The target is an archaeal HEAT repeat domain-containing protein: MADSLDGVLDLGLPSGRKALQFLKRAYSAGVDNMVNHYITDKILAESGHSFQIGSSDPHMRKIASWLLSEHLERVGYLIPRLWKRNGREDMKLVGLLIANIEGDPWGRLLKLLRKTETMEVVLEIAEEIKRGGRNIPSAEYLLSWTNSKITHQAVMLIASLSMKPELRELVTAAPGGGELFERIRSRALQG

The starting antibody Fv, numbered sequentially along each chain: VH: QVQLKQSGAELMKPGASVKISCKATGYTFTNYTMEWVKQRPGHGLEWIGEIDPEEDVINYNEKFKGKATLTADTSSNTAYMQLSSLTSEDSAVYYCARGEDDDGTTPYTGAFDFWGQGTSVTVSS VL: DIQLTQSPASLSASVGETVTITCRASGNIAGILAWYQQKQGKSPQLLVYNANTLEDGVPSRFSGSGSGTQYSLKINSLQPEDFGNYYCQHSVSDVTTFGGGTKLELK

Computed backbone of the complex, before any changes:
């Protein structure tokens, strides 16, 4: 029988990089069907993420809330390392964290982009930042991030969350992506 | 083919210092913590401390603070433990062992999956 | 700090028998428990981690179980090579603790 999330979190966050493996254990805490999680993780390791456990949204929000309330001083250390590890739950957690810490969450997201990420991850994080009450940035701000293909495509996804006419040009202007990216662009322009 | 090869046996005088090495091969040295364990004859295992060789984060068993000093040299993939102010209580076999992998696919285990062959330290009276 | 109490301290058994070694934690350790075998004159070897997961290459006659504060290592159908010392181990909050050990001897 797997231990509860509360039981795992009560152990406390280890120092240094051990925190990353501890959080991975927390992602699967309280789940009795560990065989299915590891089979899914093995299959999805070939998808571009280092793992995908399938932790529920409430489960991940509880972990994020715990970090923000009990370990806020560690969050800046964790964000770039979670991003580098590239677990699907790591990406979800980064989004929840950057949406809820002081400073510019849009800049934090855009600075993390080093290589091709799935458009799903970038959009998910952008939606979380917006849901947290942080306004979509101005056209001028977003234009400053259009010097690389990756950040320009992320700018399109961020701009697509706004109804402002001046941001629609950014949606139109971004370099082309795959089928999913173009579907998102098309839907944003309809509205 | 992970291997941890420790330096050879040491015969030491009381009050001296000794430095034990642990050379790692067969894996990315900086991705794992290195753990150190003491075993006196006829006794169990006693954890001394650990070092993260990439970030130079070190945790000691309180009992060994001031006695043991952990370092790592990433250019030679070698971890070191220095024992100072030796007494007969320091006569033991000392092991290095590989700890946590922050880039692995397994969750946190706290387990030590590969161990060195041990280094015997004998402190004469 | 978590204390691990291992029992029995020693155990005599015959080849073919089934034995169980227990490890009690002084507080909840959330299944973060490992078992090691150490043969005379050799280094410890990891047998089980996460309370119930066998390390690669460990024979299936070994099994771990437990949760919360109570954990066990079971060895079915003992073989001659299974005699030696067994230790449980936990690592949490940057502190690692070993049990006192169990010596498994041929009867």
């Amino acid at each position: 029988m797997a231990d509860s999330l509360d039981g795992v979190l009560d152990l406390g966050l280890p120092s240094g990089r051990k925190a990353l493996q501890f959080l991975k254990r927390a992602y699967s805490a309280g789940v009795d069907n560990m065989v299915n999680h590891y089979i899914t993780d093995k299959i999805l390791a070939e998808s571009g993420h280092s793992f995908q456990i399938g932790s529920s949204d409430p489960h991940m929000r509880k972990i994020a809330s715990w970090l923000l309330s009990e370990h806020l001083e560690r969050v800046g250390y964790l964000i770039p390392r979670l991003w580098k590890r590239n677990g699907r739950e790591d990406m979800k957690l980064v989004g929840l964290l950057i949406a809820n810490i002081e400073g510019d969450p849009w800049g934090r997201l855009l600075k993390l982009l080093r290589k091709t990420e799935t458009m799903e991850v970038v959009l998910e994080i952008a939606e979380e930042i917006k849901r947290g009450g942080r306004n979509i940035p101005s056209a001028e701000y977003l234009l400053s991030w259009t010097n690389s293909k990756i950040t320009h495509q992320a700018v399109m996804l961020i701009a697509s969350l706004s109804m402002k006419p001046e941001l629609r040009e950014l949606v139109t202007a971004a370099p082309g992506g795959g089928e999913l990216f173009e579907r998102i662009r098309s839907r944003a322009l309809q509205g | 083919q992970v291997q941890l090869k420790q330096s050879g046996a040491e015969l030491m005088k009381p009050g001296a210092s000794v430095k034990i090495s642990c050379k790692a091969t067969g894996y990315t040295f900086t991705n794992y913590t290195m753990e150190w364990v003491k075993q006196r004859p006829g006794h169990g295992l006693e954890w001394i401390g650990e070092i993260d060789p990439e970030e130079d984060v070190i945790n000691y068993n309180e009992k060994f603070k001031g006695k043991a000093t952990l370092t790592a040299d990433t250019s030679s993939n070698t971890a070191y433990m220095q024992l100072s102010s030796l007494t007969s209580e320091d006569s033991a076999v000392y092991y290095c062992a590989r700890g946590e992998d922050d880039d692995g696919t397994t969750p946190y285990t706290g387990a030590f999956d590969f161990w060195g062959q041990g280094t015997s330290v004998t402190v004469s009276s | 700090d978590i204390q691990l109490t291992q029992s029995p301290a020693s155990l005599s058994a015959s080849v073919g028998e089934t034995v169980t070694i227990t490890c009690r934690a002084s507080g909840n350790i959330a299944g973060i428990l490992a078992w090691y075998q150490q043969k005379q004159g050799k280094s410890p070897q990891l047998l089980v981690y996460n309370a119930n997961t066998l390390e690669d290459g460990v024979p299936s006659r070994f099994s771990g179980s437990g949760s919360g504060t109570q954990y066990s290592l079971k060895i079915n159908s003992l073989q001659p090579e299974d005699f030696g010392n067994y230790y449980c181990q936990h690592s949490v909050s940057d502190v690692t603790t070993f049990g006192g050990g169990t010596k498994l001897e041929l009867k």

All structures here are computed, and every binding outcome is a prediction drawn from them rather than a measurement.

## Mutant 1: light-chain 94

Adding light-chain Asp94→Asn to the binder should make binding weaker. The amide keeps aspartate's contacts with target Pro14 and Ser15 but loses its salt bridge to Lys18. Heavy-chain Glu35 gains a bridge to that lysine, apparently without compensating. The starting design remains the running best.

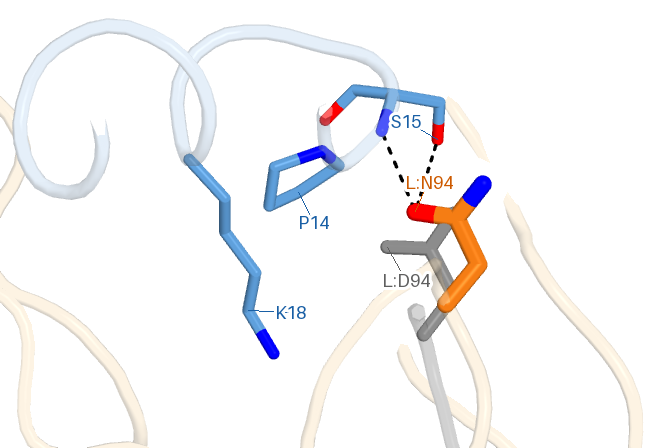
Light-chain Asp94→Asn beside target Pro14, Ser15 and Lys18, with the old side chain gray, the new one orange and target residues blue. Here and below, any dashes link polar atoms that lie close in one sampled model; only those that persist from model to model count as bonds in the text.

## Mutant 2: heavy-chain 107

With heavy-chain Pro107→Ala, predicted target engagement improves on the running best. Both residues rest against target Arg25, so the contacts do not explain the gain. Removing proline's ring may let CDR-H3, the third heavy-chain binding loop, settle more comfortably. The alanine is carried forward.

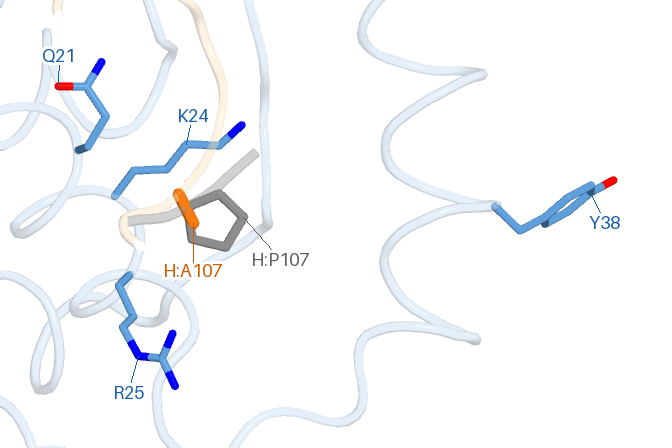
Heavy-chain Pro107→Ala with target Gln21, Lys24, Arg25 and Tyr38.

## Mutant 3: heavy-chain 33

Under heavy-chain Thr33→Val, the interface is predicted to become stronger. This CDR-H1 position touches target Lys18 before and after, and replacing a hydroxyl with a methyl may better suit the lysine's hydrocarbon stem. Heavy-chain Asp102, Asp103 and Thr105 also gain contacts with target Lys18, Arg17 and Arg85, respectively. Valine joins the running best.

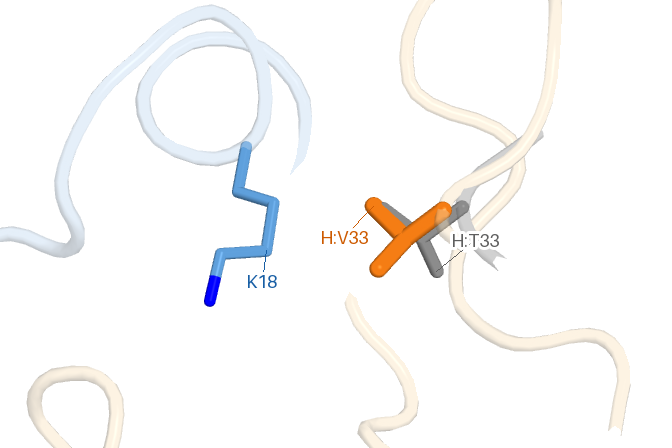
Heavy-chain Thr33→Val beside target Lys18.

## Mutant 4: heavy-chain 100

Introducing heavy-chain Glu100→Asp should make binding much weaker. Glutamate lies against target Lys18 and Gln21, whereas aspartate, one methylene shorter, reaches only Gln21. Neighboring CDR-H3 contacts also shift, and heavy-chain Asp103 loses its salt bridge to target Arg17. Since the charge is unchanged, reach seems to matter. Glutamate stays.

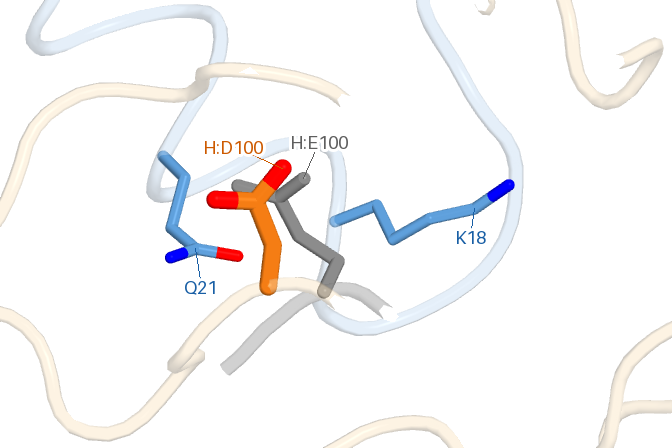
Heavy-chain Glu100→Asp with target Lys18 and Gln21.

## Mutant 5: heavy-chain 101 and 102, light-chain 31

With heavy-chain Asp101→Thr and Asp102→Ser plus light-chain Gly31→Phe, predicted engagement is comparable to the running best. Thr101 loses a backbone hydrogen bond to target Gln21, and Ser102 replaces a salt bridge to target Arg17 with a hydrogen bond. Phe31 settles against target Ala2 and Asp3, possibly offsetting those losses. None is retained.

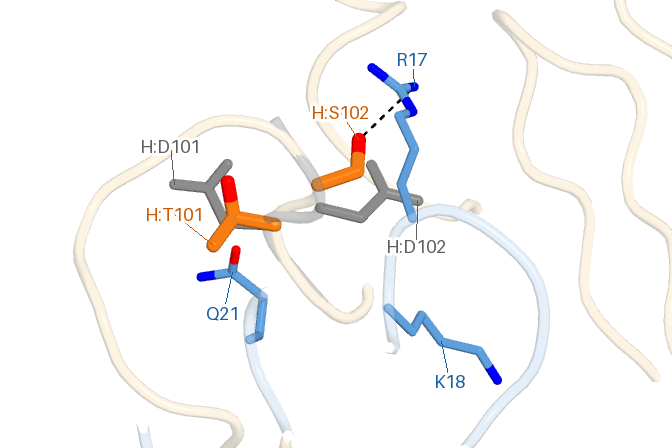
Heavy-chain Asp101→Thr and Asp102→Ser with target Arg17, Lys18 and Gln21.

## Mutant 6: heavy-chain 103 and 107, light-chain 94

Under heavy-chain Asp103→Ser and Ala107→Thr plus light-chain Asp94→Asn, the modelled interface becomes weaker. Salt bridges to target Arg17 and Lys18 vanish with the two aspartates, while Thr107 keeps alanine's contact with target Arg25 but not Lys24. Lost charge pairing is a plausible cause, though no single substitution can be blamed. All are set aside.

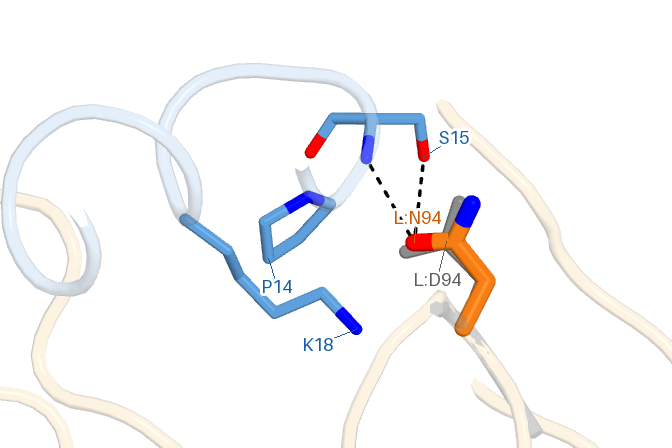
Light-chain Asp94→Asn with target Pro14, Ser15 and Lys18.

## Mutant 7: heavy-chain 104 and 107, light-chain 94

Adding heavy-chain Gly104→Pro and Ala107→Pro with light-chain Asp94→Asn should make binding much weaker. The original residues touch target Gln21, Lys24 and Lys18, among others, but the mutant cannot be placed reliably, so its contacts are unknown. Two nearby prolines might overconstrain CDR-H3. The running best stands.

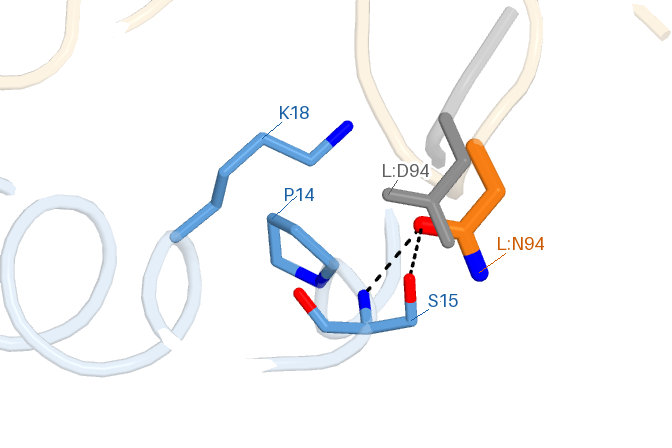
Light-chain Asp94→Asn shown with target Pro14, Ser15 and Lys18.

## Mutant 8: heavy-chain 100

Heavy-chain Glu100→Gln leaves predicted engagement about level with the running best. Glutamine matches glutamate's length and preserves its packing against target Lys18 and Gln21. Together with the aspartate result, this suggests that reach matters more here than negative charge. Glutamate is kept.

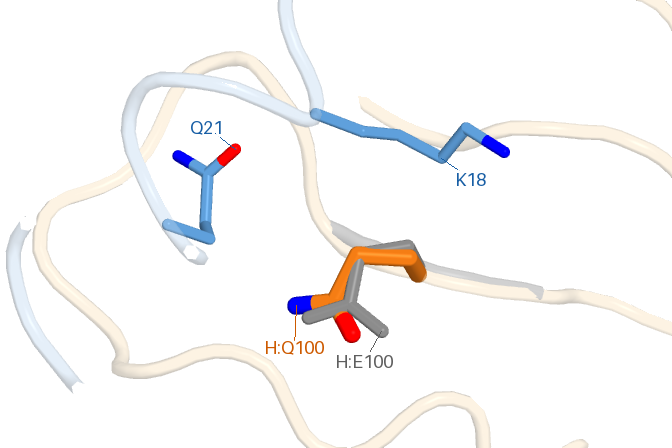
Heavy-chain Glu100→Gln with target Lys18 and Gln21.

## Mutant 9: light-chain 93

Under light-chain Ser93→Leu, the interface is expected to become weaker. Serine in CDR-L3 hydrogen-bonds to the backbone of target Leu11, while leucine instead leans on Gly12. Heavy-chain contacts with target Arg17 and Arg85 also disappear. A bulky nonpolar group may fit poorly beside this loop's polar backbone. Serine stays.

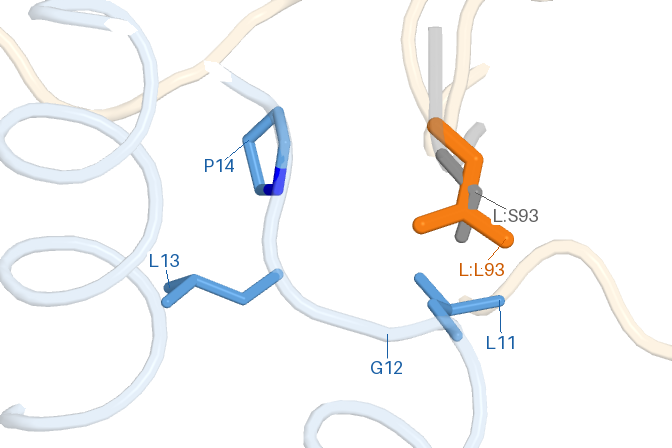
Light-chain Ser93→Leu with target Leu11, Gly12, Leu13 and Pro14.

## Mutant 10: heavy-chain 55, 57 and 109

Adding heavy-chain Glu55→Asp, Val57→Lys and Thr109→Ser should make binding much weaker. Glu55 in CDR-H2 touches target Arg17, hydrogen-bonds to Tyr77 and forms a salt bridge with Arg81; the shorter aspartate holds none of these. Positions 57 and 109 only graze the target either way. Lost reach is a likely cause, although Lys57 also brings positive charge toward a basic surface. None is carried forward.

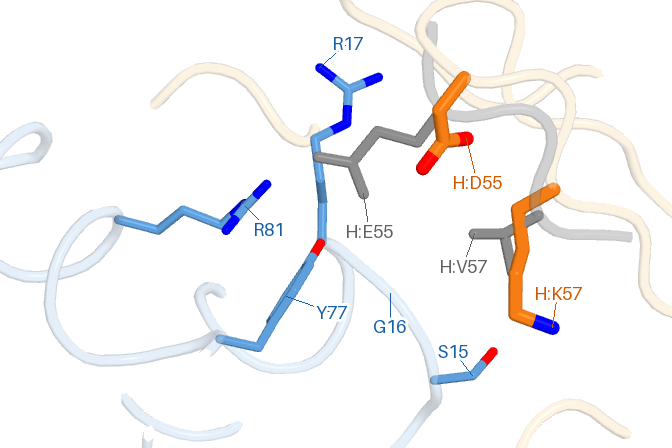
Heavy-chain Glu55→Asp and Val57→Lys with target Ser15, Gly16, Arg17, Tyr77 and Arg81.

## Mutant 11: heavy-chain 57, 101 and 104

With heavy-chain Val57→Ile, Asp101→Gly and Gly104→Pro, predicted engagement improves on the running best. Ile57, like valine, only brushes target Ser15 and Gly16. Positions 101 and 104 give up backbone hydrogen bonds to target Gln21, but heavy-chain Asp103 and Thr106 take over, and the Pro104 backbone bonds to target Lys24.

Heavy-chain Glu55 also gains a bond to the backbone of target Arg17, although some packing around that arginine is lost. A flexible glycine and a rigid proline may together reshape CDR-H3 favorably, but their contributions cannot be separated. All three substitutions are carried forward.

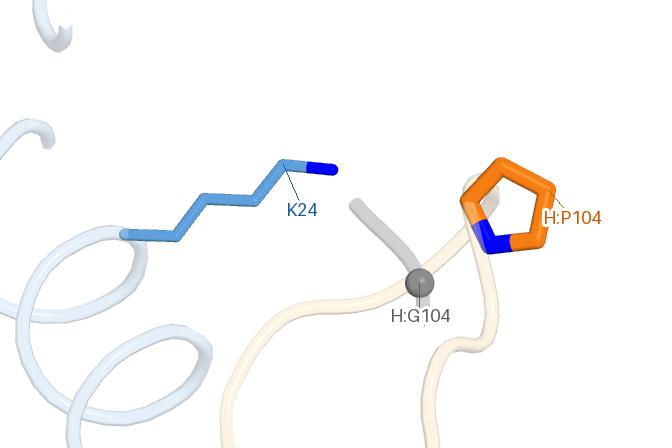
Heavy-chain Gly104→Pro beside target Lys24, with the old binder laid onto the new pose.

## Mutant 12: heavy-chain 100, light-chain 93 and 94

Under heavy-chain Glu100→Met plus light-chain Ser93→Asn and Asp94→Asn, the modelled interface becomes much weaker. Met100 leaves target Lys18 and scarcely reaches Gln21, Asn93 loses the hydrogen bond to target Leu11, and Asn94 loses the salt bridge to Lys18. Loosening two contacts with one lysine may compound the damage. The set is dropped.

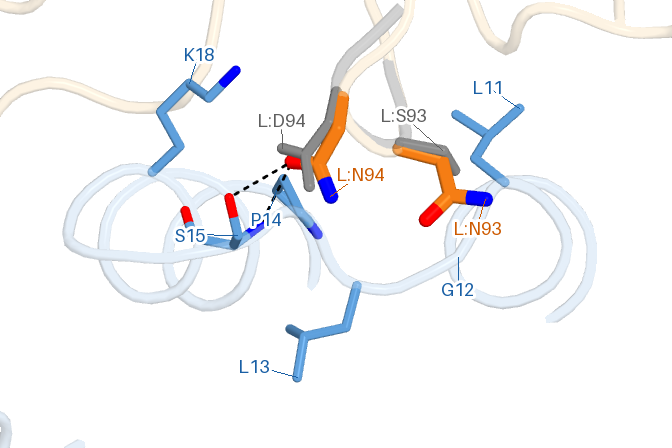
Light-chain Ser93→Asn and Asp94→Asn with target Leu11 through Ser15 and Lys18.

## Mutant 13: light-chain 91

Adding light-chain Ser91→Asp should make binding little different. Serine has no lasting target contact, whereas aspartate forms a salt bridge with target Lys18. Elsewhere, heavy-chain Glu55 loses its bond to target Arg17. The lysine already pairs with heavy-chain Glu50 and light-chain Asp94, so another acid may add little. Serine stays.

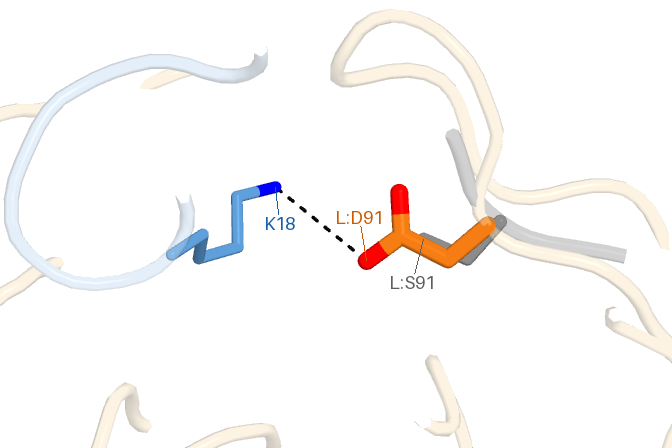
Light-chain Ser91→Asp beside target Lys18.

## Mutant 14: heavy-chain 108

With heavy-chain Tyr108→Gly, predicted engagement falls far below the running best. Tyrosine lies across target Lys18, Gln21, Phe22 and Arg25 and makes backbone hydrogen bonds to Gln21 and Arg25. Glycine keeps only the bond to Arg25, and heavy-chain Val33 and Ala107 lose contacts too. The ring probably both covers this helix and braces its neighbors. Tyrosine is retained.

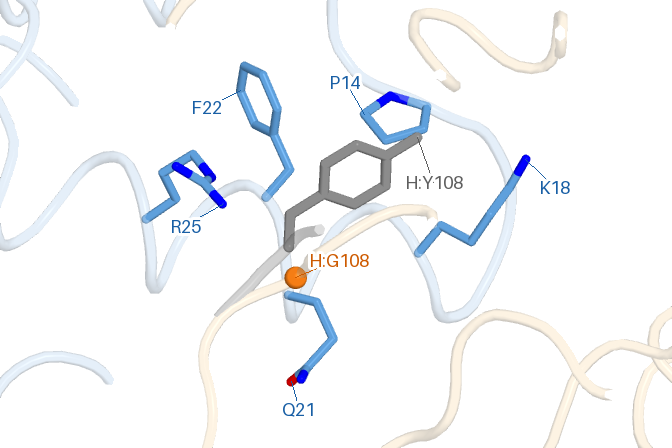
Heavy-chain Tyr108→Gly with target Pro14, Lys18, Gln21, Phe22 and Arg25.

## Mutant 15: light-chain 94

Under light-chain Asp94→Asn, the interface is now predicted to become neither stronger nor weaker. Contacts with target Pro14 and Ser15 persist, and this time a hydrogen bond to Lys18 replaces the salt bridge. That bond, absent in Mutant 1, may explain why the same substitution is tolerated in this background. Aspartate is kept.

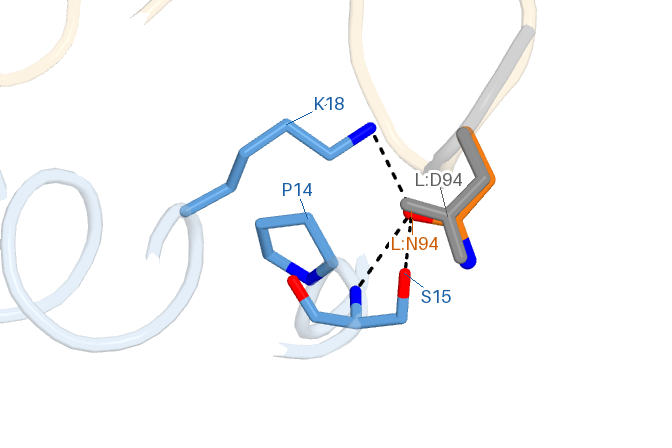
Light-chain Asp94→Asn next to target Pro14, Ser15 and Lys18.

## Mutant 16: heavy-chain 100

Adding heavy-chain Glu100→Met alone should make binding weaker. Methionine still lies against target Lys18 and Gln21, but heavy-chain Thr106 and Ala107 lose their hold on target Lys24. Since glutamine is tolerated and aspartate is not, the position appears to need both length and a polar tip. Glutamate stays.

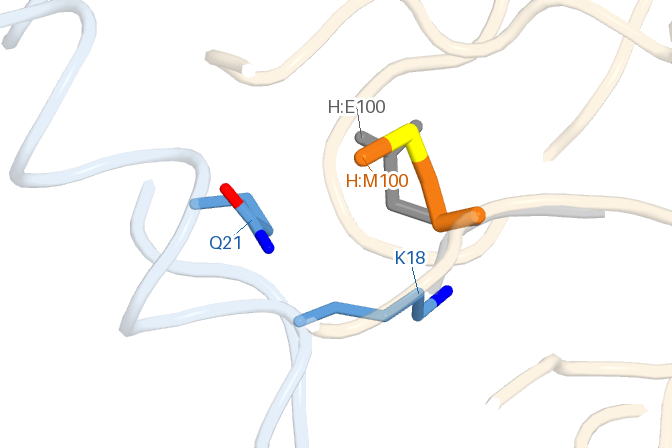
Heavy-chain Glu100→Met with target Lys18 and Gln21.

## Mutant 17: light-chain 93

With light-chain Ser93→Asn, predicted engagement is comparable to the running best. Like leucine, asparagine gives up the hydrogen bond to target Leu11 and rests against Gly12. That bond thus seems dispensable, and leucine's penalty may instead reflect its nonpolar bulk. Serine is kept.

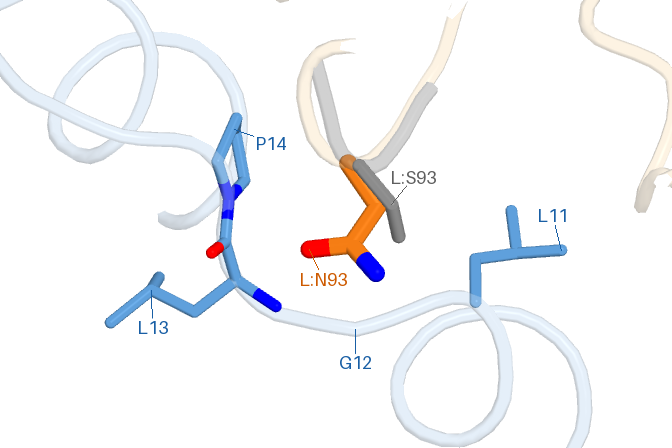
Light-chain Ser93→Asn with target Leu11, Gly12, Leu13 and Pro14.

## The resulting design

The overall best is Mutant 11, which carries heavy-chain Thr33→Val, Val57→Ile, Asp101→Gly, Gly104→Pro and Pro107→Ala. It has a confidently modelled interface and is predicted to bind far better than the starting design.

Its sequence: VH: QVQLKQSGAELMKPGASVKISCKATGYTFTNYVMEWVKQRPGHGLEWIGEIDPEEDIINYNEKFKGKATLTADTSSNTAYMQLSSLTSEDSAVYYCARGEGDDPTTAYTGAFDFWGQGTSVTVSS VL: DIQLTQSPASLSASVGETVTITCRASGNIAGILAWYQQKQGKSPQLLVYNANTLEDGVPSRFSGSGSGTQYSLKINSLQPEDFGNYYCQHSVSDVTTFGGGTKLELK

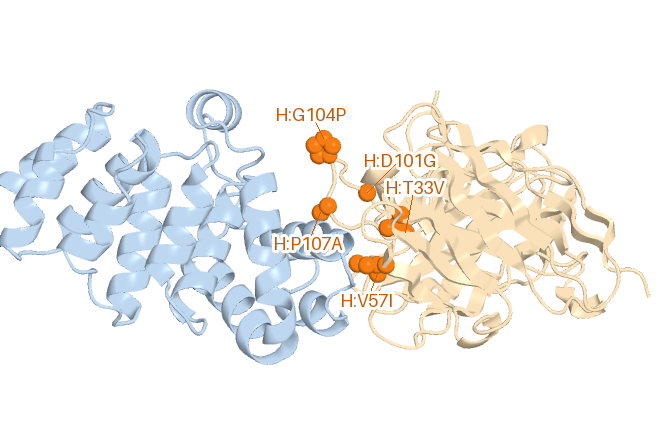
The final complex, with the target pale blue, the binder pale orange and side chains that differ from the start as orange spheres.

## What this target wants

The predictions favor acidic side chains around the target's basic residues: heavy-chain Asp52 and Asp102 at Arg17, heavy-chain Glu50 and light-chain Asp94 at Lys18, and heavy-chain Glu55 reaching to Tyr77 and Arg81. A further acid at Lys18 brings no evident gain.

Along the target helix from Lys18 to Arg25, they favor heavy-chain Tyr108, a long polar residue at heavy-chain 100, and nonpolar Val33 and Ala107 on the same chain. The CDR-H3 backbone supplies hydrogen bonds to target Gln21 and Lys24. Light-chain Ala30, Ile32 and Val92 cover target Leu11, with a compact polar residue preferred at light-chain 93.

The predictions argue against removing the ring at heavy-chain 108, placing aspartate or methionine at heavy-chain 100, or using leucine at light-chain 93. Shortening heavy-chain Glu55 and combining prolines at heavy-chain 104 and 107 also look risky, though each appears only alongside other substitutions.